Mutating a minibinder against a bacterial UBC core domain-containing protein

The starting design is a 64-residue minibinder that lays its helix, strands and loops against a largely helical face of the target, a bacterial UBC core domain-containing protein. Every structure and binding outcome here is computed, not measured.

Target sequence: MSLLDSEVGKRRLLTIEIPVIERYNEGRDPDFRIRAHRVGAALVLSYRLKPGHNVYEMETRLVSSYPTVPPETRVLTALKHCPHLLEGQTMCLWRQGSTRTTSRWDPSRFTCIFAIQAAWRWLACYEIWHETGEWPLPEAK

Starting binder: MEPELIDKFIIPLDGRLRIVEVYRDPDGKVMIEVFNPDDPDTPLYKPIRMDEELAEVLIDILKN

Here is the predicted structure of the unmutated complex.
């Protein structure tokens, strides 16, 4: 089912994803609000995060098979070399075979906001790792 | 001040035709409501107010 072109996908946007985006944005500094735009069959969310010292430009892509398929999250800000990144600075947030329930994507419980929160935690870990050499929390493995 | 109706259109949703009404509030936020044609007084979903930019994206998606 296509997120942007199906009745089911449109209902999910109307009743879940858009409302949670607006709730996230309410009262937030305009420079840190989630903005959305369509790219082909995907809805792309652009936002900034500041978990500690630095501001990161972020992109979370709600692909055509979302929410069945988890969103894809990238850091647009160039990071120093990090073994925990995938190709193209894509964050490894989800793994279906993971023993951790927060790393197994669950369309009945998670929204795009949960993915943004996971990205925030990843960046917090990145900053600590850069300063200390240790990744402080388990990865999605 | 009262909300201004700025768009009204029909979409297929959940296997039925639905009426979508779009209002602009005095503070510039946009509100979207969805109705069954035979019950225009009761929104099918909780109305939500959003920034105009986000509303424009959602409206475009709904119309296509």
């Amino acid at each position: 089912m296509s997120l942007l072109d199906s009745e089911v996908g449109k209902r999910r946007l109307l009743t879940i994803e858009i409302p949670v985006i607006e709730r996230y944005n309410e009262g937030r500094d305009p420079d840190f609000r989630i903005r959305a735009h369509r790219v082909g069959a995907a809805l792309v969310l652009s936002y900034r995060l500041k978990p500690g010292h630095n501001v990161y430009e972020m992109e979370t892509r709600l692909v055509s098979s979302y929410p069945t398929v988890p969103p894809e999250t990238r850091v647009l800000t160039a990071l120093k070399h990090c073994p925990h990144l995938l190709e193209g600075q894509t964050m490894c947030l989800w793994r279906q075979g993971s023993t951790r329930t927060t790393s197994r994507w669950d369309p009945s419980r998670f929204t795009c906001i949960f993915a943004i929160q996971a990205a925030w935690r990843w960046l917090a870990c990145y900053e600590i790792w850069h300063e200390t050499g240790e990744w402080p929390l388990p990865e999605a493995k | 001040m009262e909300p201004e109706l700025i768009d009204k259109f029909i979409i297929p949703l959940d296997g039925r035709l639905r009426i979508v009404e779009v209002y602009r509030d005095p503070d510039g936020k946009v509100m979207i409501e969805v109705f069954n044609p035979d019950d225009p007084d009761t929104p099918l979903y909780k109305p939500i107010r959003m920034d105009e930019e986000l509303a424009e994206v959602l409206i475009d998606i709904l119309k296509n």

Binder Tyr45, Ile48, Met50, Leu54, Leu58 and Ile61 cover a mostly nonpolar patch that includes target Leu13, Leu14, Ile18 and Pro19. Around it, binder Asp14, Lys29, Asp51 and Glu53 form salt bridges with target Arg11, Glu22, Arg33 and Arg35, respectively. Each mutant is made from the running best, initially this design, and all mutations are in the binder.

1. Leu62, in the binder's helix, only grazes target Lys10 and Leu14. Does Leu62→Gln disrupt association with the target? Result: Yes, predicted association is severely disrupted. No reliable pose emerges, suggesting that this leucine matters more than its light contacts imply.

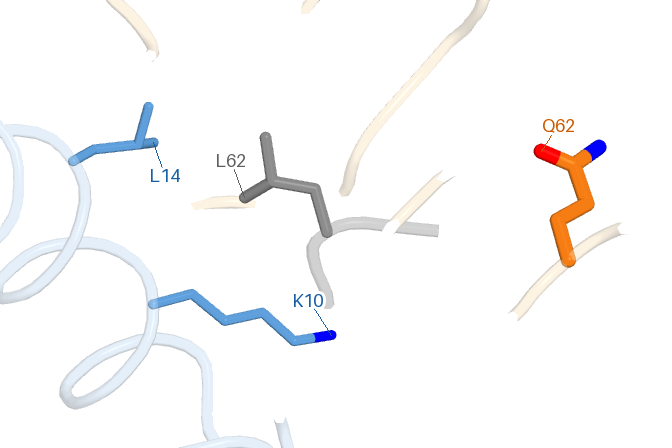
Leu62→Gln beside target Lys10 and Leu14, with the old side chain gray, the new one orange and target residues blue. Dashes in these pictures mark polar contacts in a single prediction; the text goes by what most predictions agree on, which may be fewer bonds.

2. Leu62→Glu puts a negative charge at the same spot near target Lys10 and Leu14. Is binding tighter, looser or the same? Result: Far looser, by prediction. The model cannot place the binder with confidence, so any attraction to the lysine apparently fails to make up for the lost leucine.

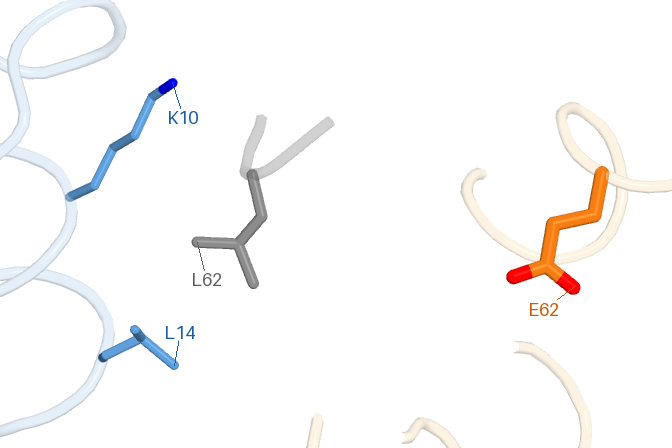
Leu62→Glu beside target Lys10 and Leu14.

3. Arg49, on the binder's fourth strand, brushes target Glu22. Does Arg49→Lys bind more tightly or more loosely than the running best? Result: Neither; it is predicted to bind about as well. Lysine keeps the charge and the glancing contact. Binder Leu58 gains packing on target Leu14, but the mutation is not kept.

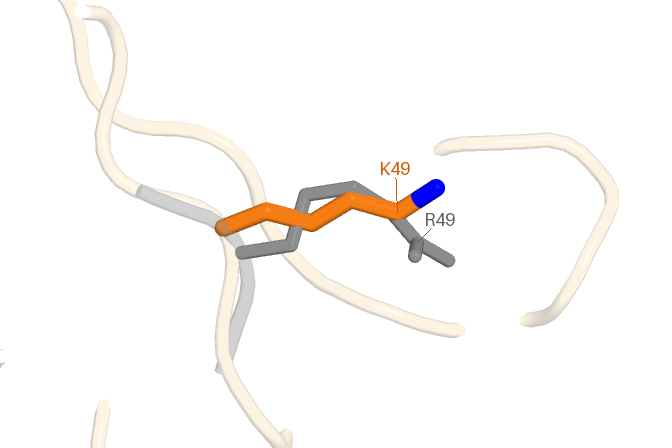
Arg49→Lys, with no target residue near enough to draw.

4. Leu54, in the binder's helix, rests on target Ile18. Does Leu54→Ala disrupt association? Result: Yes, modelled association is disrupted. The pose becomes uncertain, probably because alanine is too short to cover the isoleucine.

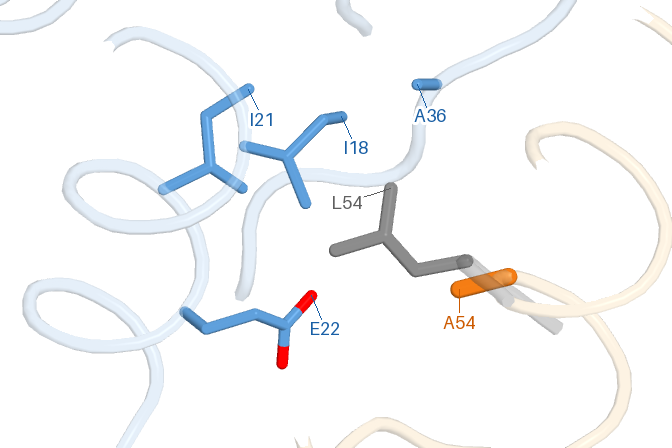
Leu54→Ala with target Ile18, Ile21, Glu22 and Ala36.

5. Leu17, on the binder's second strand, has no lasting contact with the target. What is the verdict on Leu17→Thr: tighter, looser or the same? Result: Far tighter in the prediction, and this becomes the running best. Threonine has no lasting contact either, so contacts do not explain the gain. Its preference for strands may help the binder's fold.

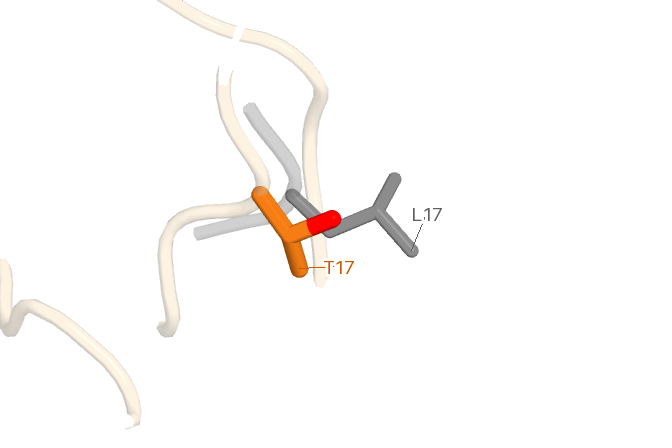
Leu17→Thr, with no target residue near enough to draw.

6. Binder Ile48, on the fourth strand, lies against target Leu14 and Pro19, while Val57, in the binder's helix, just reaches target Ala36 and Leu43. Does Ile48→Thr/Val57→Leu bind more tightly or more loosely? Result: More tightly, as modelled, and both mutations are carried forward. Thr48 meets target Pro19 and Glu22, Leu57 settles onto target Ala36 and Leu43, and binder Leu58 gains target Leu14. Binder Leu13 loses its packing on target Lys10, and binder Asp51 its salt bridge to target Arg33. Leucine's longer reach may help, but neither mutation is tested alone.

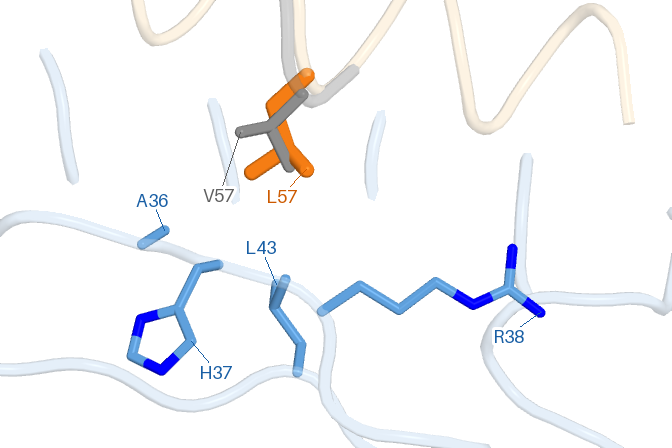
Val57→Leu with target Ala36, His37, Arg38 and Leu43.

7. Gly15, in a binder loop, makes a backbone hydrogen bond to target Glu7. Does Gly15→Tyr disrupt association? Result: Yes, computed association is weakened. The hydrogen bond survives and binder Asp14 gains packing on target Arg11, so the contacts leave the loss unexplained. The loop may need a backbone shape that glycine adopts more easily.

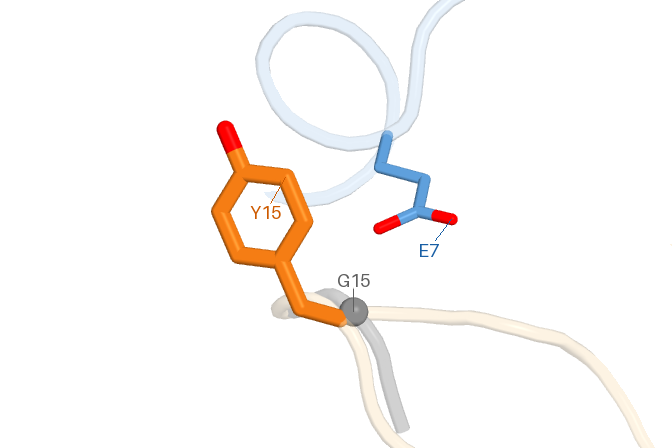
Gly15→Tyr beside target Glu7.

8. In the binder's helix, Leu57 sits on target Ala36 and Leu43, and Ile61 on target Leu4 and Leu13. Is binding with Leu57→Phe/Ile61→Leu tighter, looser or the same? Result: Much looser, by prediction. Phe57 touches target Ile18, His37, Arg38 and Leu43. Leu61 keeps the old partners and adds packing and a backbone hydrogen bond with target Lys10, while binder Asn64 loses its hydrogen bond to target Asp5. The new shapes may shift the helix, though the loss cannot be assigned to either mutation.

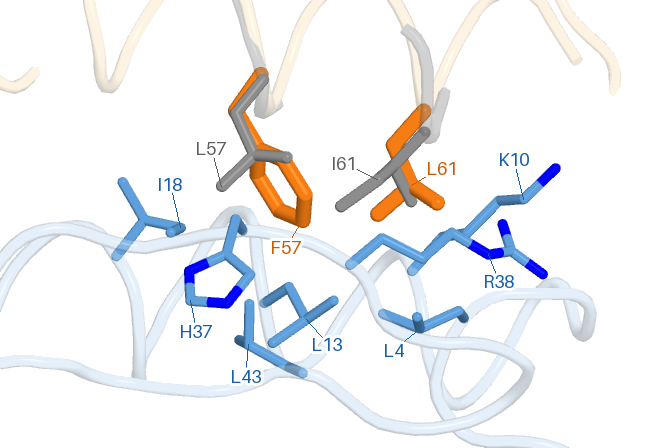
Leu57→Phe/Ile61→Leu with target Leu4, Lys10, Leu13, Ile18, His37, Arg38 and Leu43.

9. Tyr45, in a binder loop, lies across target Arg11, Leu14 and Thr15. Does Tyr45→Lys bind more tightly or more loosely than the running best? Result: Far more loosely, the model predicts. No dependable pose is found. Losing the broad ring and bringing a positive charge near the arginine probably both hurt.

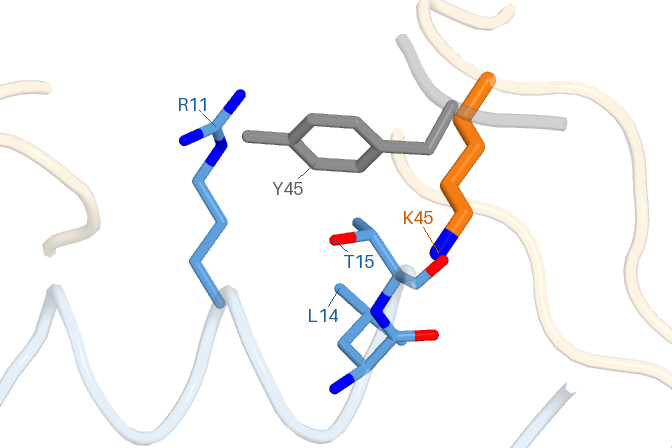
Tyr45→Lys with target Arg11, Leu14 and Thr15.

10. Leu58, in the binder's helix, nestles among target Leu13, Leu14 and Ile18. Does Leu58→Phe disrupt association? Result: Yes, predicted association is badly disrupted. The ring keeps those partners, but binder Asp51 loses its backbone hydrogen bond to target Glu22, and binder Leu54 and Leu57 lose target Ile21 and Leu43, respectively. The extra bulk seems to pry neighboring contacts apart.

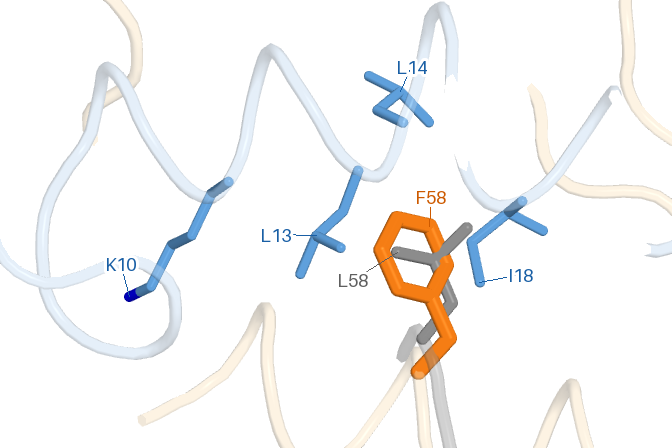
Leu58→Phe with target Lys10, Leu13, Leu14 and Ile18.

11. Binder Pro12, on the first strand, skims target Glu7, and binder Leu54 now contacts target Ile18, Ile21 and Glu22. What is the verdict on Pro12→Lys/Leu54→Phe: tighter, looser or the same? Result: Looser, as computed. Lys12 still only skims the glutamate, while Phe54 adds target Arg35 and Ala36. Binder Asp14 gains packing on target Arg11, but the salt bridge from binder Lys29 to target Glu22 breaks. Crowding by the ring or loss of proline's rigidity could be responsible.

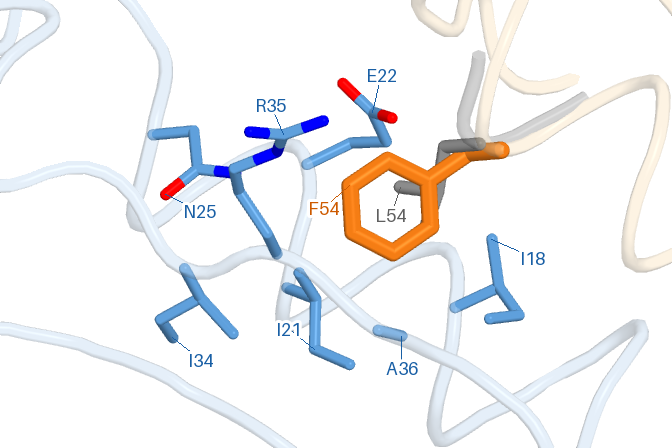
Leu54→Phe amid target residues including Ile18, Ile21, Glu22, Arg35 and Ala36.

12. Leu62→Ala shortens the helix residue that lightly touches target Lys10 and Leu14. Does this mutant bind more tightly or more loosely? Result: Much more loosely, by prediction. As with glutamine and glutamate, the pose is unreliable. A large nonpolar side chain seems necessary here, perhaps to brace the helix against the rest of the binder.

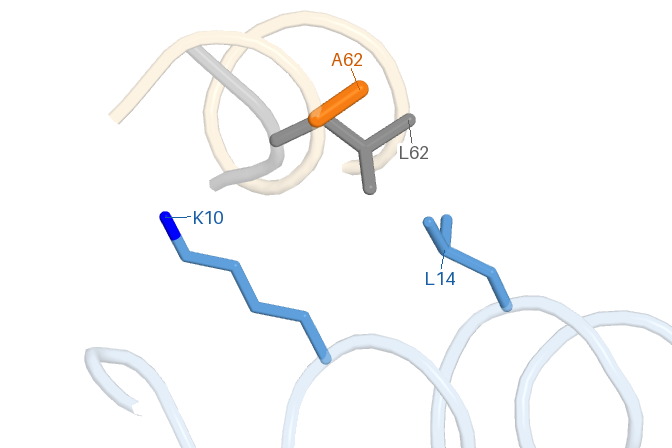
Leu62→Ala beside target Lys10 and Leu14.

13. Met50, on the binder's fourth strand, presses against target Ile18 and Glu22. Does Met50→Ala disrupt association? Result: No, predicted association is promoted, and this becomes the running best. Alanine hardly reaches either residue, but binder Thr48 now packs against target Leu14 and hydrogen-bonds to its backbone, and binder Asp14 gains packing on target Arg11. Removing bulk may let the strand seat better.

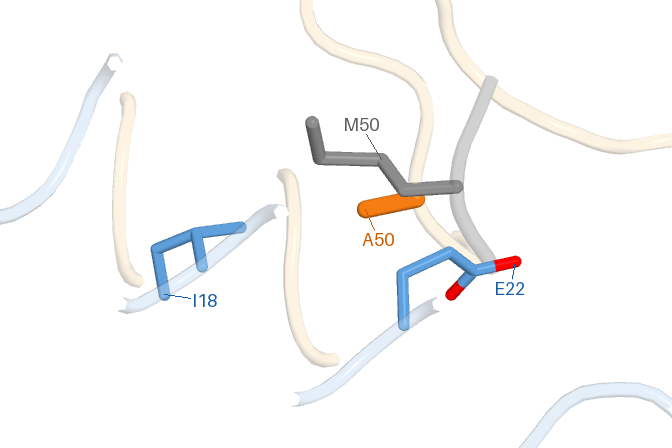
Met50→Ala with target Ile18 and Glu22.

14. Asp51, in a binder loop, makes a backbone hydrogen bond to target Glu22, although their negative charges lie close together. Is binding with Asp51→Lys tighter, looser or the same? Result: Far looser in the model. Despite the apparently better charge match, no trustworthy pose emerges. Aspartate may stabilize the start of the binder's helix, a job lysine does poorly.

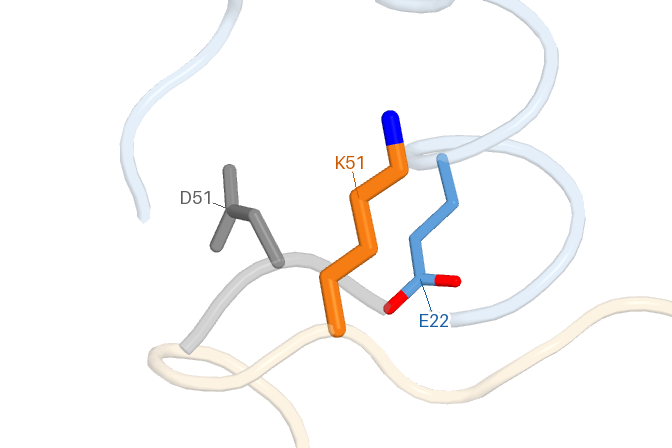
Asp51→Lys beside target Glu22.

15. Glu4, on the binder's first strand, has no consistent contact with the target. Does Glu4→Thr bind more tightly or more loosely than the running best? Result: Neither; predicted binding is about equal. Threonine also stays out of the interface, which likely explains this, and it is not kept.

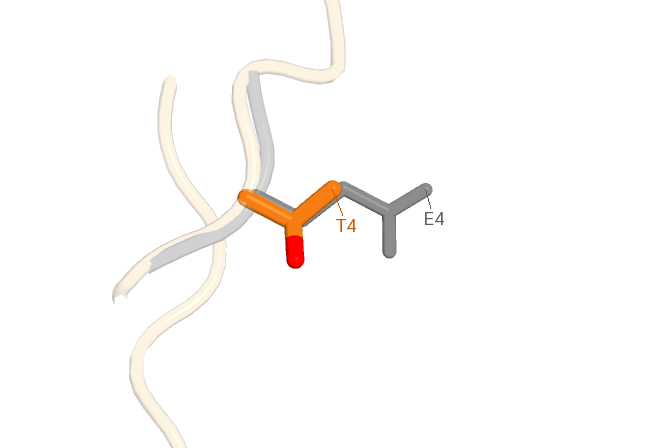
Glu4→Thr, with no target residue near enough to draw.

16. Glu53, in the binder's helix, forms a salt bridge with target Arg35. Does Glu53→Asp disrupt association? Result: No, modelled association is essentially unaffected. The shorter side chain loses the bridge, and binder Asp14 loses its packing on target Arg11, suggesting that neither contact contributes much. The running best keeps Glu53.

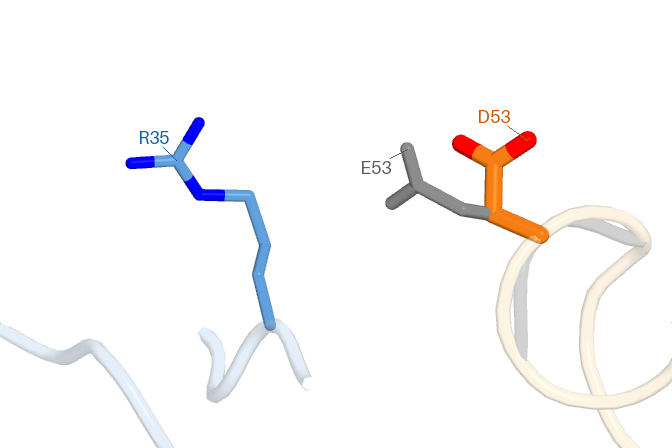
Glu53→Asp beside target Arg35.

The best design overall carries Leu17→Thr/Ile48→Thr/Met50→Ala/Val57→Leu. It has a confidently modelled interface and is predicted to bind far better than the start.

Final binder: MEPELIDKFIIPLDGRTRIVEVYRDPDGKVMIEVFNPDDPDTPLYKPTRADEELAELLIDILKN

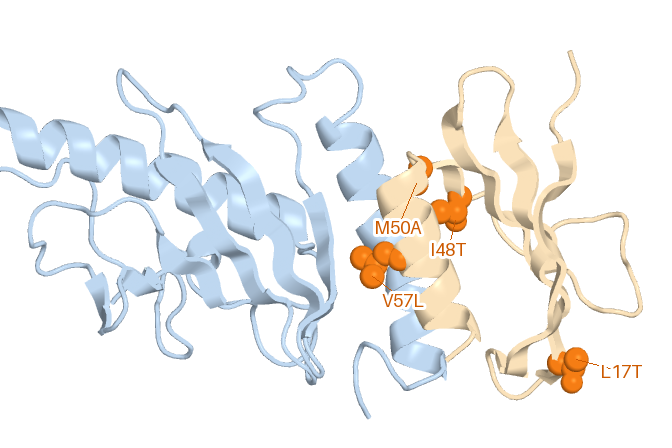
The final complex, with the target pale blue, the binder pale orange and side chains that differ from the start as orange spheres.

Against this target, the predictions favor medium-sized aliphatic side chains along the binder's helix. Binder Leu54 covers target Ile18 and Ile21; binder Leu57 covers target Ala36 and Leu43; binder Leu58 covers target Leu13, Leu14 and Ile18; and binder Ile61 covers target Leu4 and Leu13. Beside the helix, they favor the binder's aromatic Tyr45, a small residue at 50, and Thr48 bonded to the target's backbone. Binder Asp14 and Gly15 hold target Glu7 through backbone hydrogen bonds, and binder Asp51 does the same for target Glu22. Binder Thr17 and Leu62 are strongly favored despite little or no direct contact, whereas the salt bridge to target Arg35 appears dispensable.

In the binder, the predictions disfavor phenylalanine at 58, alanine at 54, tyrosine at 15, lysine at 45 or 51, and small or polar residues at 62. Phenylalanine at 54 or 57 is also suspect, though each appears only alongside another mutation.